Substitutions at the interface of a minibinder with a DUF2804 domain-containing protein

The target is a DUF2804 domain-containing protein from Actinomycetes, with the sequence: MTWNWAAGSRPGGDLSIQLGGKWTEGSGQTENGLFVAGRLHKIHEELSWTYDRSDWLRPWRIEGERAQVVFTPFHERVARTNLLVLAGETHQCFGHFTGWASTDDGTRVDLDGLTGWAEEARNRW

The starting design is an 81-residue minibinder, with the sequence: MSFEEMFDKLLEELREIADENGVSDDLYRLMVRIVEAQVTFMKQMVEKYFSEDEREEVKEHMFQNIIDFFQDFVEAYKRRQ

The predicted pose of the binder on its target:
């Protein structure tokens, strides 16, 4: 089972994003959101995630009608789990966001300056 | 250890990491959000997919992975300063 997560914020705390992939399916609550000056603007569509599993430090793209996001990693780490009943691998990148996402009224917000992480988790159980 | 105890201990560790490294309020808040999301996810996965006999080992491993993640994050972020 594979999941994607990302989140970012910038100094001042007036803008942040949270983006989630398949791990939010079935709950009825997507994890895709743009937080502007204390108000959440929920993105109700699924977003398309594109990244290079052979070179995790290449930019990731997270795209849809309300978001055109580029995440540019500056650091990669790998977490592996090999327990008796759990095997999994999570690739986590720390990086910077660029691009835009739109508010509920259609205003595009520039994401430059947001810093955080993006990941792919692959688990077998 | 319960997930509530695990969360409390993770927040204690996060505070220590933040204090030792002079982490800004904005970065600390991001780290807390990450811990909350990760513990919530782990609780859902552990309760859904693992028996009581399996849970303690899985939780200990996940706890250490989260601590290691935050140590790595703070160190990498400081190099960008």
């Amino acid at each position: 089972m594979t999941w994607n997560w990302a989140a970012g914020s910038r100094p001042g705390g007036d803008l942040s994003i949270q983006l989630g992939g398949k791990w939010t399916e079935g709950s009825g609550q997507t994890e895709n959101g743009l937080f502007v000056a204390g108000r959440l603007h929920k993105i109700h569509e699924e977003l398309s995630w594109t990244y290079d599993r052979s070179d995790w430090l290449r930019p990731w793209r997270i795209e849809g009608e309300r978001a055109q996001v580029v995440f540019t990693p500056f650091h990669e780490r790998v977490a592996r789990t090999n327990l008796l009943v759990l095997a999994g691998e999570t690739h986590q990148c720390f990086g910077h966001f660029t691009g835009w996402a739109s508010t509920d009224d259609g205003t595009r917000v520039d994401l430059d300056g947001l810093t955080g992480w993006a990941e792919e988790a692959r688990n077998r159980w | 250890m319960s997930f509530e105890e695990m969360f409390d201990k993770l927040l204690e560790e996060l505070r220590e990491i933040a204090d030792e490294n002079g982490v800004s309020d904005d970065l600390y808040r991001l780290m807390v959000r990450i811990v909350e999301a990760q513990v919530t996810f782990m609780k859902q996965m552990v309760e859904k997919y693992f028996s009581e006999d399996e849970r303690e080992e899985v939780k200990e491993h996940m706890f250490q992975n989260i601590i290691d993640f935050f140590q790595d994050f703070v160190e990498a972020y400081k190099r960008r300063q």

All structures and outcomes described here are computed predictions, and none has been verified by measurement.

The first round introduces p.Tyr49Asn/p.Phe69Gly/p.Arg80Asn into the binder, and predicted recognition of the target is better. On helix 2, Asn49 keeps the tyrosine's contact with target Trp125 and adds a hydrogen bond to it. On helix 3, Phe69 lies against target Arg77, Gln92, Phe94 and Trp117, whereas glycine only grazes that patch. Residue 80 stays against target Phe74. Binder Met31, Ile34 and Ala37 gain contacts with target Trp117, Ala7 and Trp5, respectively, although binder Arg79 loses its hydrogen bond to target His75. Removing the ring at 69 may let helix 2 settle closer, but no substitution can be credited alone. All three are carried forward in the parent, the best design so far.

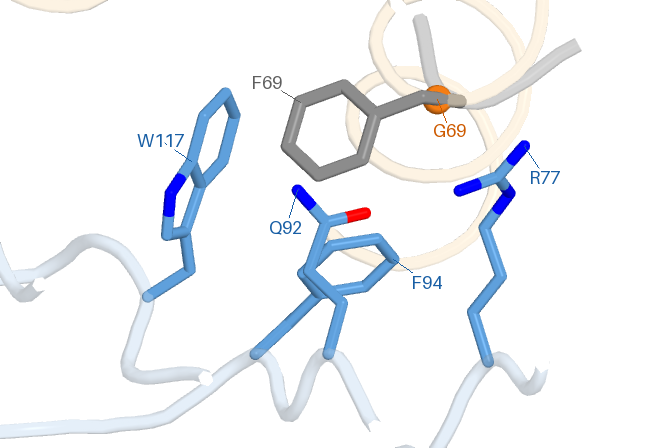
The p.Phe69Gly substitution beside target Arg77, Gln92, Phe94 and Trp117, with the old side chain gray, the new residue orange and the target's residues blue. Dashes in these pictures mark polar contacts in a single prediction; the discussion ignores those that don't recur across predictions.

Should p.Glu54Trp/p.His61Asp/p.Ala76Asn be made on helix 3, recognition is expected to deteriorate. Residue 54 moves from target Val85 to Leu84. Asp61 retains the hydrogen bond to target Thr81 and the contact with Leu83, but lacks the histidine's packing against Thr81. Asn76 gains a hydrogen bond to target His75 while giving up Phe94, and binder Asn49 loses its packing against target Trp125. The lost packing plausibly outweighs the new polar contact, and the parent stands.

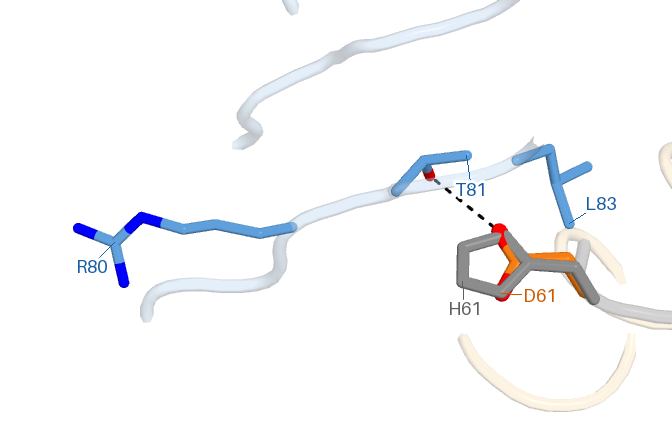
The p.His61Asp substitution with target Arg80, Thr81 and Leu83.

Relative to the parent, p.Val58Ser/p.Asp72Arg/p.Arg79Tyr is predicted to disfavor complex formation strongly. The variant cannot be placed reliably on the target, so only the old contacts of these helix 3 residues are informative. Val58 and Arg79 are marginal to the interface, but Asp72 rests against target Phe94 and forms a salt bridge with target Arg77. Reversing its charge would set two arginines face to face, a likely but unisolated cause. None of the three is kept.

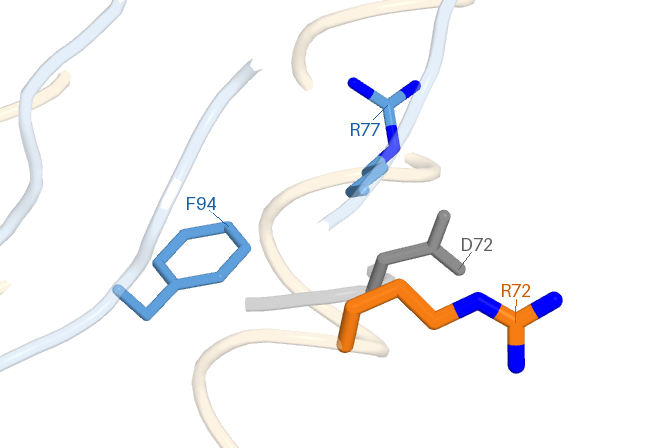
The p.Asp72Arg substitution with target Arg77 and Phe94.

The p.Ala37Arg/p.Phe50Leu variant is expected to bind about as well as the parent. Arg37, on helix 2, stays against target Trp5 and adds a salt bridge to target Glu31. In the binder's adjoining loop, Phe50 spans target Val85, Leu86 and Trp125, whereas the smaller leucine reaches only Leu86. Elsewhere helix 3 gains some packing and helix 2 loses some. These effects may cancel, and the parent is retained.

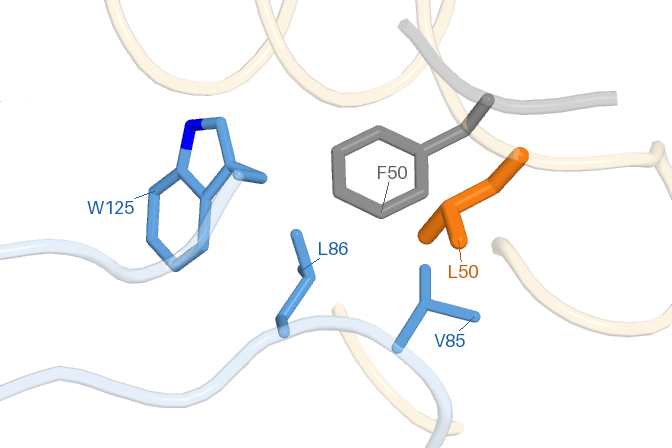
The p.Phe50Leu substitution with target Val85, Leu86 and Trp125.

For p.Asp26Glu/p.Met45Gln, the prediction is worse binding. On helix 2, Asp26 lies against target Pro11 and hydrogen-bonds to the backbone of Gly13. Glutamate, with the same charge and an extra methylene, merely brushes Gly12, which suggests that side-chain length matters at this target loop. Further along the helix, replacing methionine with polar glutamine exchanges contact with target Trp125 for target Met1. Either change could be responsible, and both are dropped.

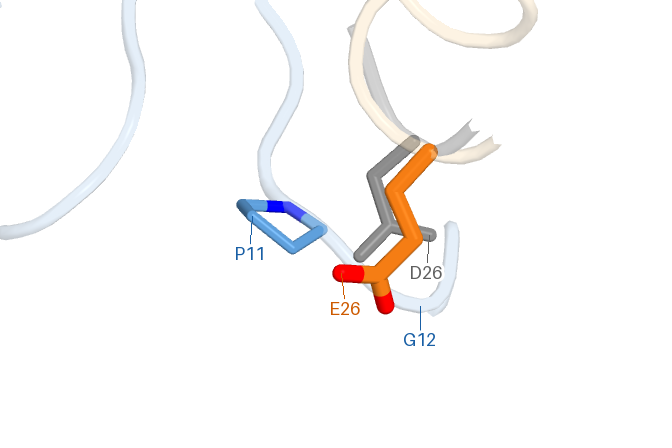
The p.Asp26Glu substitution near target Pro11 and Gly12, with the old binder superimposed on the new pose.

In the sixth round, modelled binding by p.Phe41Tyr/p.Gly69Leu trails that of the parent. Tyr41, on helix 2, meets target Trp3 and Trp23 just as phenylalanine does. Leu69 restores packing against target Arg77, Gln92 and Phe94, yet binder Asn65 loses its hydrogen bond to target Arg77, and binder Glu54 leaves target Val85. Together with the first round, this suggests that bulk at 69 interferes with other contacts, although the tyrosine hydroxyl may also carry a cost. The parent is unchanged.

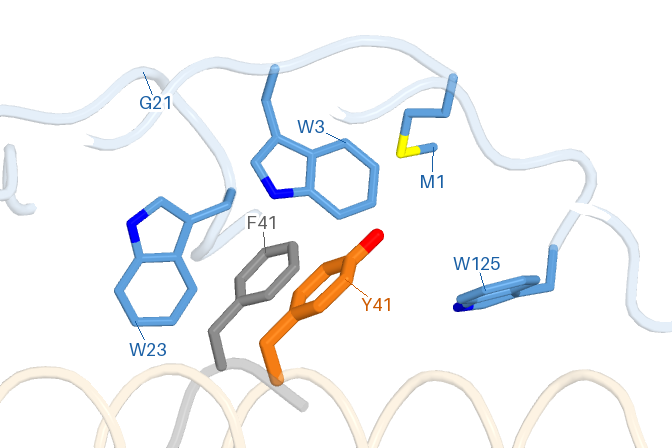
The p.Phe41Tyr substitution among target Met1, Trp3, Gly21, Trp23 and Trp125.

In the p.Asp26Lys/p.Ala76Gly variant, predicted recognition is poorer. No dependable arrangement of the complex emerges. Lysine would put a long, positive side chain where aspartate accepts a hydrogen bond from the backbone of target Gly13. Glycine would remove the methyl group that meets target His75 and Phe94, and could loosen helix 3. Both explanations are conjectural, and neither substitution is adopted.

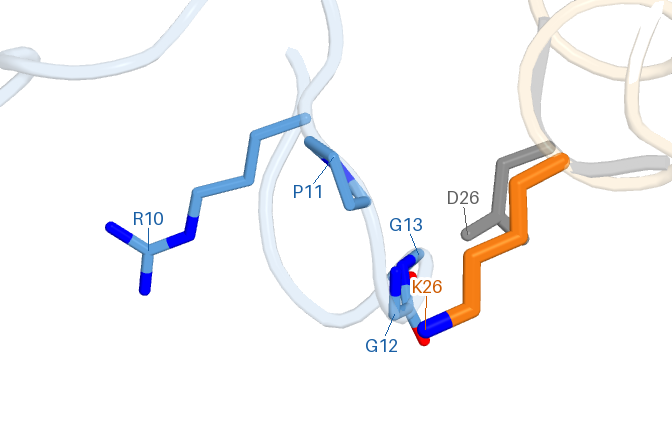
The p.Asp26Lys substitution near target Arg10, Pro11, Gly12 and Gly13, with the variant superimposed on the parent's pose.

If p.Met31Ala/p.Met45Lys/p.Ala76Asn is made, recognition is predicted to deteriorate. Shortening binder Met31 nearly abolishes its contact with target Trp117. However, Lys45 keeps target Trp125 and adds Met1, Asn76 keeps target His75 and Phe94 while hydrogen-bonding to the histidine, and binder Ile34 gains target Gln18. The contacts therefore do not readily explain the result, though partly burying polar groups may be costly. The parent stays in place.

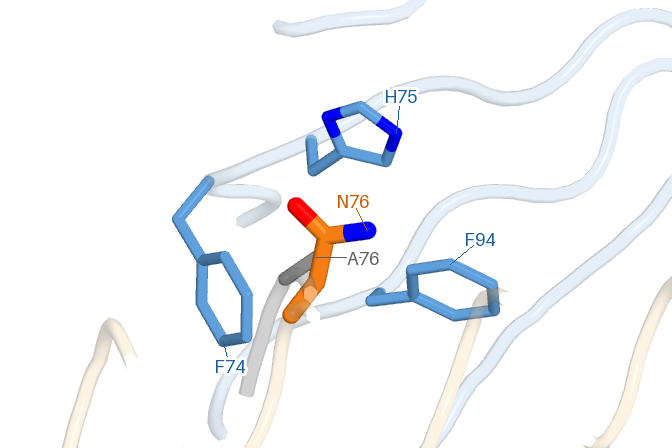
The p.Ala76Asn substitution with target Phe74, His75 and Phe94.

Compared with the parent, p.Phe73Met/p.Ala76Lys seems in the model to disfavor complex formation severely. The variant's position on the target is too uncertain to assign contacts. In the parent, Phe73 covers target Phe94, Gly116 and Trp117, while Ala76, a helical turn away, fits against target His75 and Phe94. Losing a flat ring and introducing a long, charged side chain probably suits this largely aromatic surface poorly. The pair is discarded.

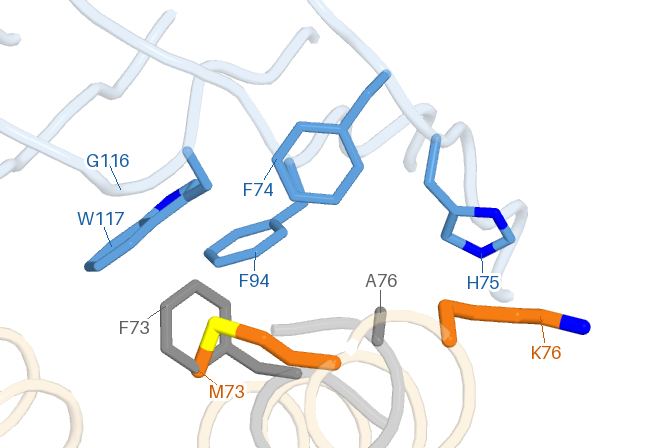
The p.Phe73Met/p.Ala76Lys substitutions with target Phe74, His75, Phe94, Gly116 and Trp117.

The p.Leu30Gly/p.Met31Ser variant of the tenth round is predicted to bind far more tightly than the parent. On helix 2, Leu30 lies across target Ala7, Gly8 and Ser9, whereas Gly30 hydrogen-bonds to Ser9 through its own backbone. Ser31 gives up the methionine's contact with target Trp117 and finds no consistent partner. Nearby, binder Asp26 gains a backbone-to-backbone hydrogen bond with target Gly12, and binder Arg29 and Arg33 come to rest against target Gly12 and Gly13, respectively. Removing bulk apparently lets the helix and this target loop approach closely enough for their main chains to pair. The two substitutions share the credit and both enter the parent.

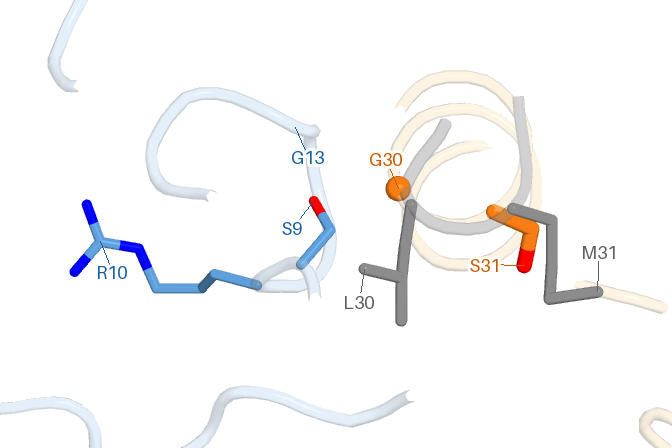
The p.Leu30Gly/p.Met31Ser substitutions near target Ser9, Arg10 and Gly13, with the old binder superimposed on the new pose.

For p.Ile34Val/p.Met45Ala, the expectation is much worse binding. Binder Ile34 contacts target Ala7, Gly8, Ser9 and Trp117, of which valine keeps only Ala7 and Trp117. Met45 lies against target Trp23 in this parent, and alanine makes no lasting contact. The backbone hydrogen bonds of binder Asp26 and Gly30 also disappear, as does the packing of binder Arg29. The larger side chains may therefore hold helix 2 in position for the target loop, and they are retained.

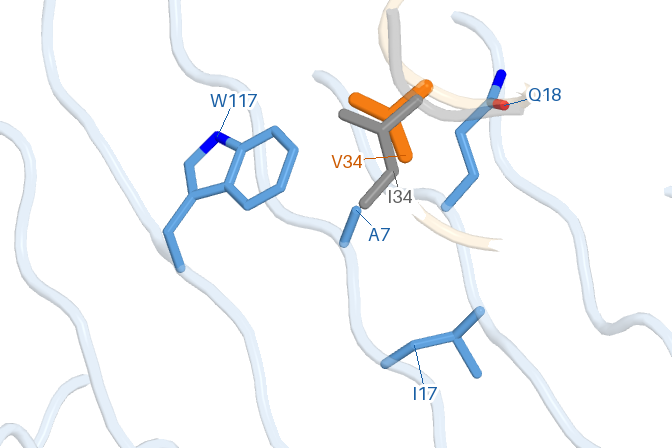
The p.Ile34Val substitution near target Ala7, Ile17, Gln18 and Trp117, with the old binder superimposed on the new pose.

Computed binding by p.Phe41Ser/p.Gln44Glu falls short of the parent's. Binder Phe41 nestles among target Trp3, Trp5, Trp23 and Glu31, whereas serine reaches only Trp3. Binder Gln44 only skims target Glu31, and glutamate there brings like charges together. Although binder Ile34 gains target Trp5, binder Asp26 and Arg29 lose their hold on target Gly12. Lost aromatic packing and charge repulsion could both contribute, and the variant is set aside.

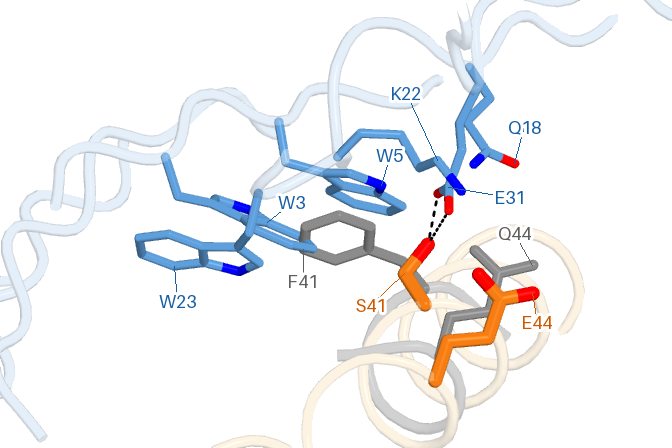
The p.Phe41Ser/p.Gln44Glu substitutions with target Trp3, Trp5, Gln18, Lys22, Trp23 and Glu31.

In the p.Leu27Ile/p.Glu54Asp variant, modelled recognition is far poorer. Leu27, on helix 2, hardly meets target Pro11, while isoleucine presses against target Ser9 and Arg10. Asp54 preserves the contact with target Val85. Binder Arg33 gains target Ser16 and Phe35, but binder Arg29 leaves target Gly12 and binder Gly30 loses its bond to target Ser9. Binder Asp26 now bonds to Gly12 through its side chain instead of its backbone. The β-branched isoleucine may disturb the close main-chain fit, though its effect is not isolated. Neither substitution is kept.

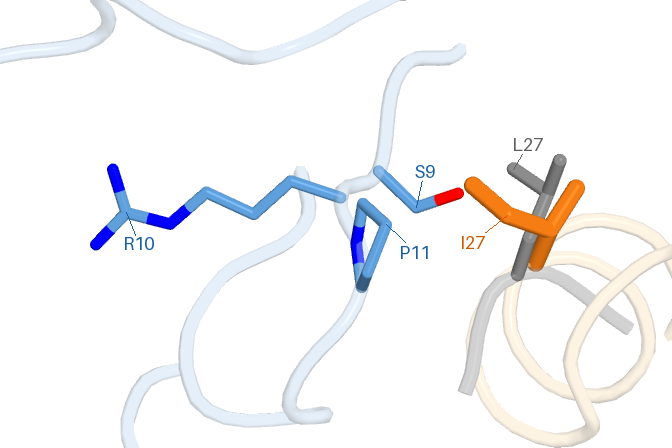
The p.Leu27Ile substitution near target Ser9, Arg10 and Pro11, with the old binder superimposed on the new pose.

Should p.Asp72Glu/p.Asn80Val be made, recognition is expected to improve. On helix 3, Glu72 preserves the salt bridge to target Arg77 and the packing against Arg77 and Phe94, and it also reaches target His75, with which it packs and forms a hydrogen bond. Val80 meets target Phe74 as asparagine does, but offers the ring a nonpolar surface. Either the longer acid or the more hydrophobic contact could account for the gain, and both pass into the parent.

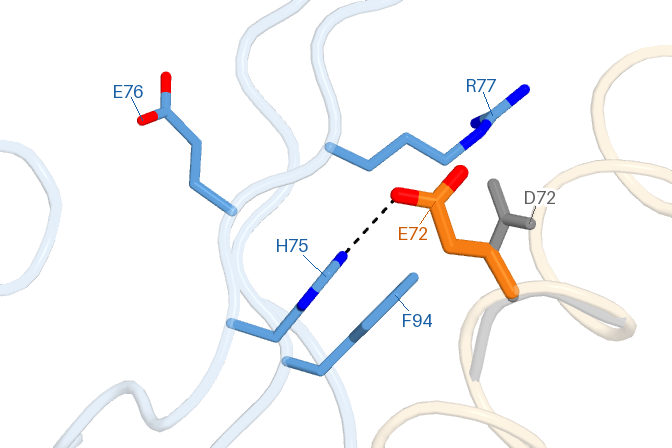
The p.Asp72Glu substitution with target His75, Glu76, Arg77 and Phe94.

Relative to this parent, p.Asp26Pro/p.Arg33Ser/p.Glu57Ser is predicted to disfavor complex formation greatly. Pro26 keeps target Pro11 and the backbone hydrogen bond with Gly12, but no longer packs against that glycine. Ser33 loses the arginine's contact with target Gly13, and Ser57, on helix 3, scarcely reaches target Leu83, where glutamate rests. Binder Ala37 also leaves target Trp5, binder Phe41 leaves target Glu31, and binder Gln38 loses its hydrogen bond to target Trp117. The shorter side chains seem to loosen the interface well beyond their own sites, and the parent is retained.

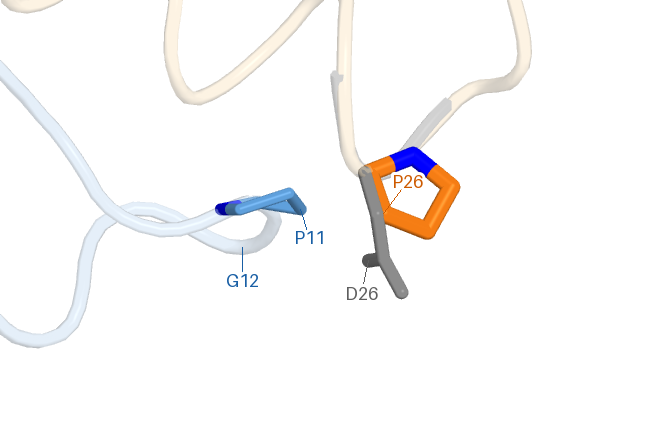
The p.Asp26Pro substitution with target Pro11 and Gly12.

The p.Ala37Ser/p.Phe73Tyr variant should, by prediction, bind about as well as the parent. Each substitution adds a hydroxyl group. Ser37 remains against target Trp5, and Tyr73 keeps target Phe94, Thr115 and Trp117 while exchanging Phe74 for Gly116. Neither hydroxyl finds a hydrogen-bond partner on the target, and the largely conserved packing may explain the even result. The pair is not carried forward.

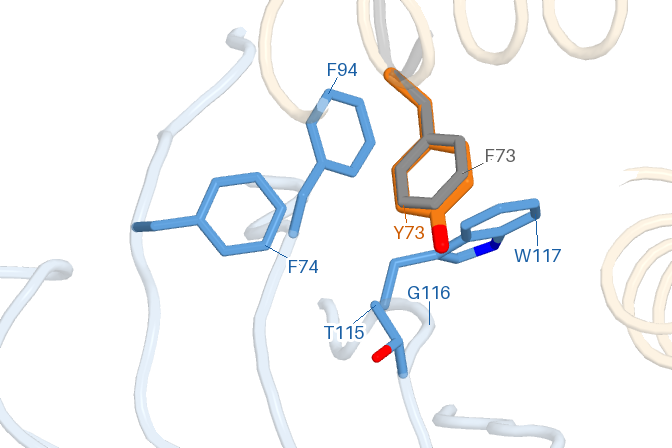
The p.Phe73Tyr substitution with target Phe74, Phe94, Thr115, Gly116 and Trp117.

For p.Gly30Asp/p.Gln38Trp, the prediction is weaker binding. Gly30 makes only glancing contacts in this parent, whereas aspartate lies against target Ser9 and Arg10 and hydrogen-bonds to the serine. Trp38 keeps target Trp5 and Trp117 and adds Trp3 and Glu119, but forfeits the glutamine's hydrogen bond to Trp117. Binder Arg33 and Ile34 also gain contacts, yet binder Asp26 and Arg29 separate from target Gly12, breaking the backbone pairing. The added bulk may prop helix 2 away from the loop, and the parent stands.

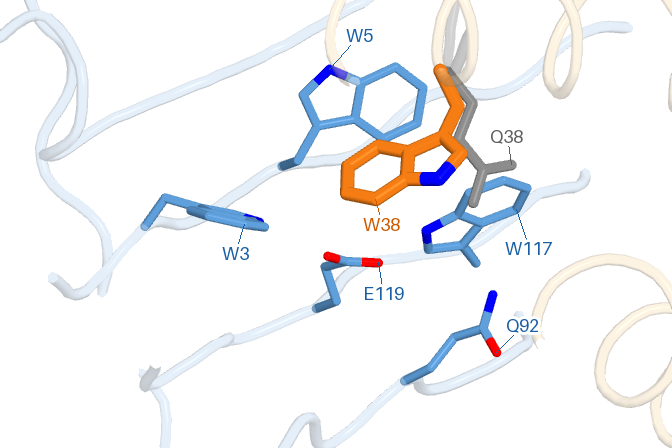
The p.Gln38Trp substitution with target Trp3, Trp5, Gln92, Trp117 and Glu119.

The best design overall is that of the fourteenth round, which carries p.Leu30Gly/p.Met31Ser/p.Tyr49Asn/p.Phe69Gly/p.Asp72Glu/p.Arg80Val relative to the start. It is predicted to bind far better than the starting design, with a confidently modelled interface, and its sequence is: MSFEEMFDKLLEELREIADENGVSDDLYRGSVRIVEAQVTFMKQMVEKNFSEDEREEVKEHMFQNIIDGFQEFVEAYKRVQ

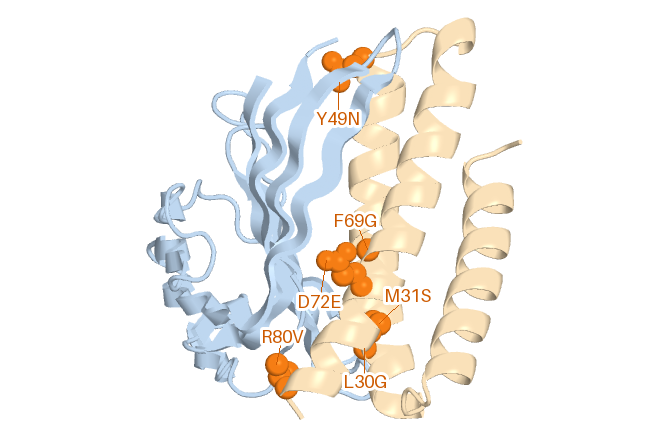
The whole final complex, with the target pale blue, the binder pale orange and the side chains that differ from the start shown as orange spheres.

Because every round combines substitutions, the preferences of individual positions remain inferences. On helix 2, the predictions favor a close approach to the target loop around Gly12, with small residues at binder positions 30 and 31, leucine kept at 27, and Asp26, Arg29 and Arg33 meeting the loop. Against the target's tryptophan-rich surface they favor substantial hydrophobic side chains at binder Ile34, Phe41 and Met45, supported by hydrogen-bonding amides at Gln38 and Asn49. Binder Phe50, Glu54, Glu57 and His61 cover the target stretch from Thr81 to Leu86. Further along helix 3, the favored pattern is glycine at 69, a glutamate at 72 that reaches both target His75 and Arg77, an aromatic ring at 73, alanine at 76 and valine at 80.

The predictions argue against bulk at binder positions 30 and 69, β-branching at 27, and shortening at 33, 34, 41, 45 or 57. They also disfavor variants that replace Asp26 or Ala76, make position 45 polar, or place a like charge beside target Arg77 or Glu31. Added side-chain contact does not reliably help, and once the backbone pairing with target Gly12 has formed, every variant that loses it is predicted to bind less well.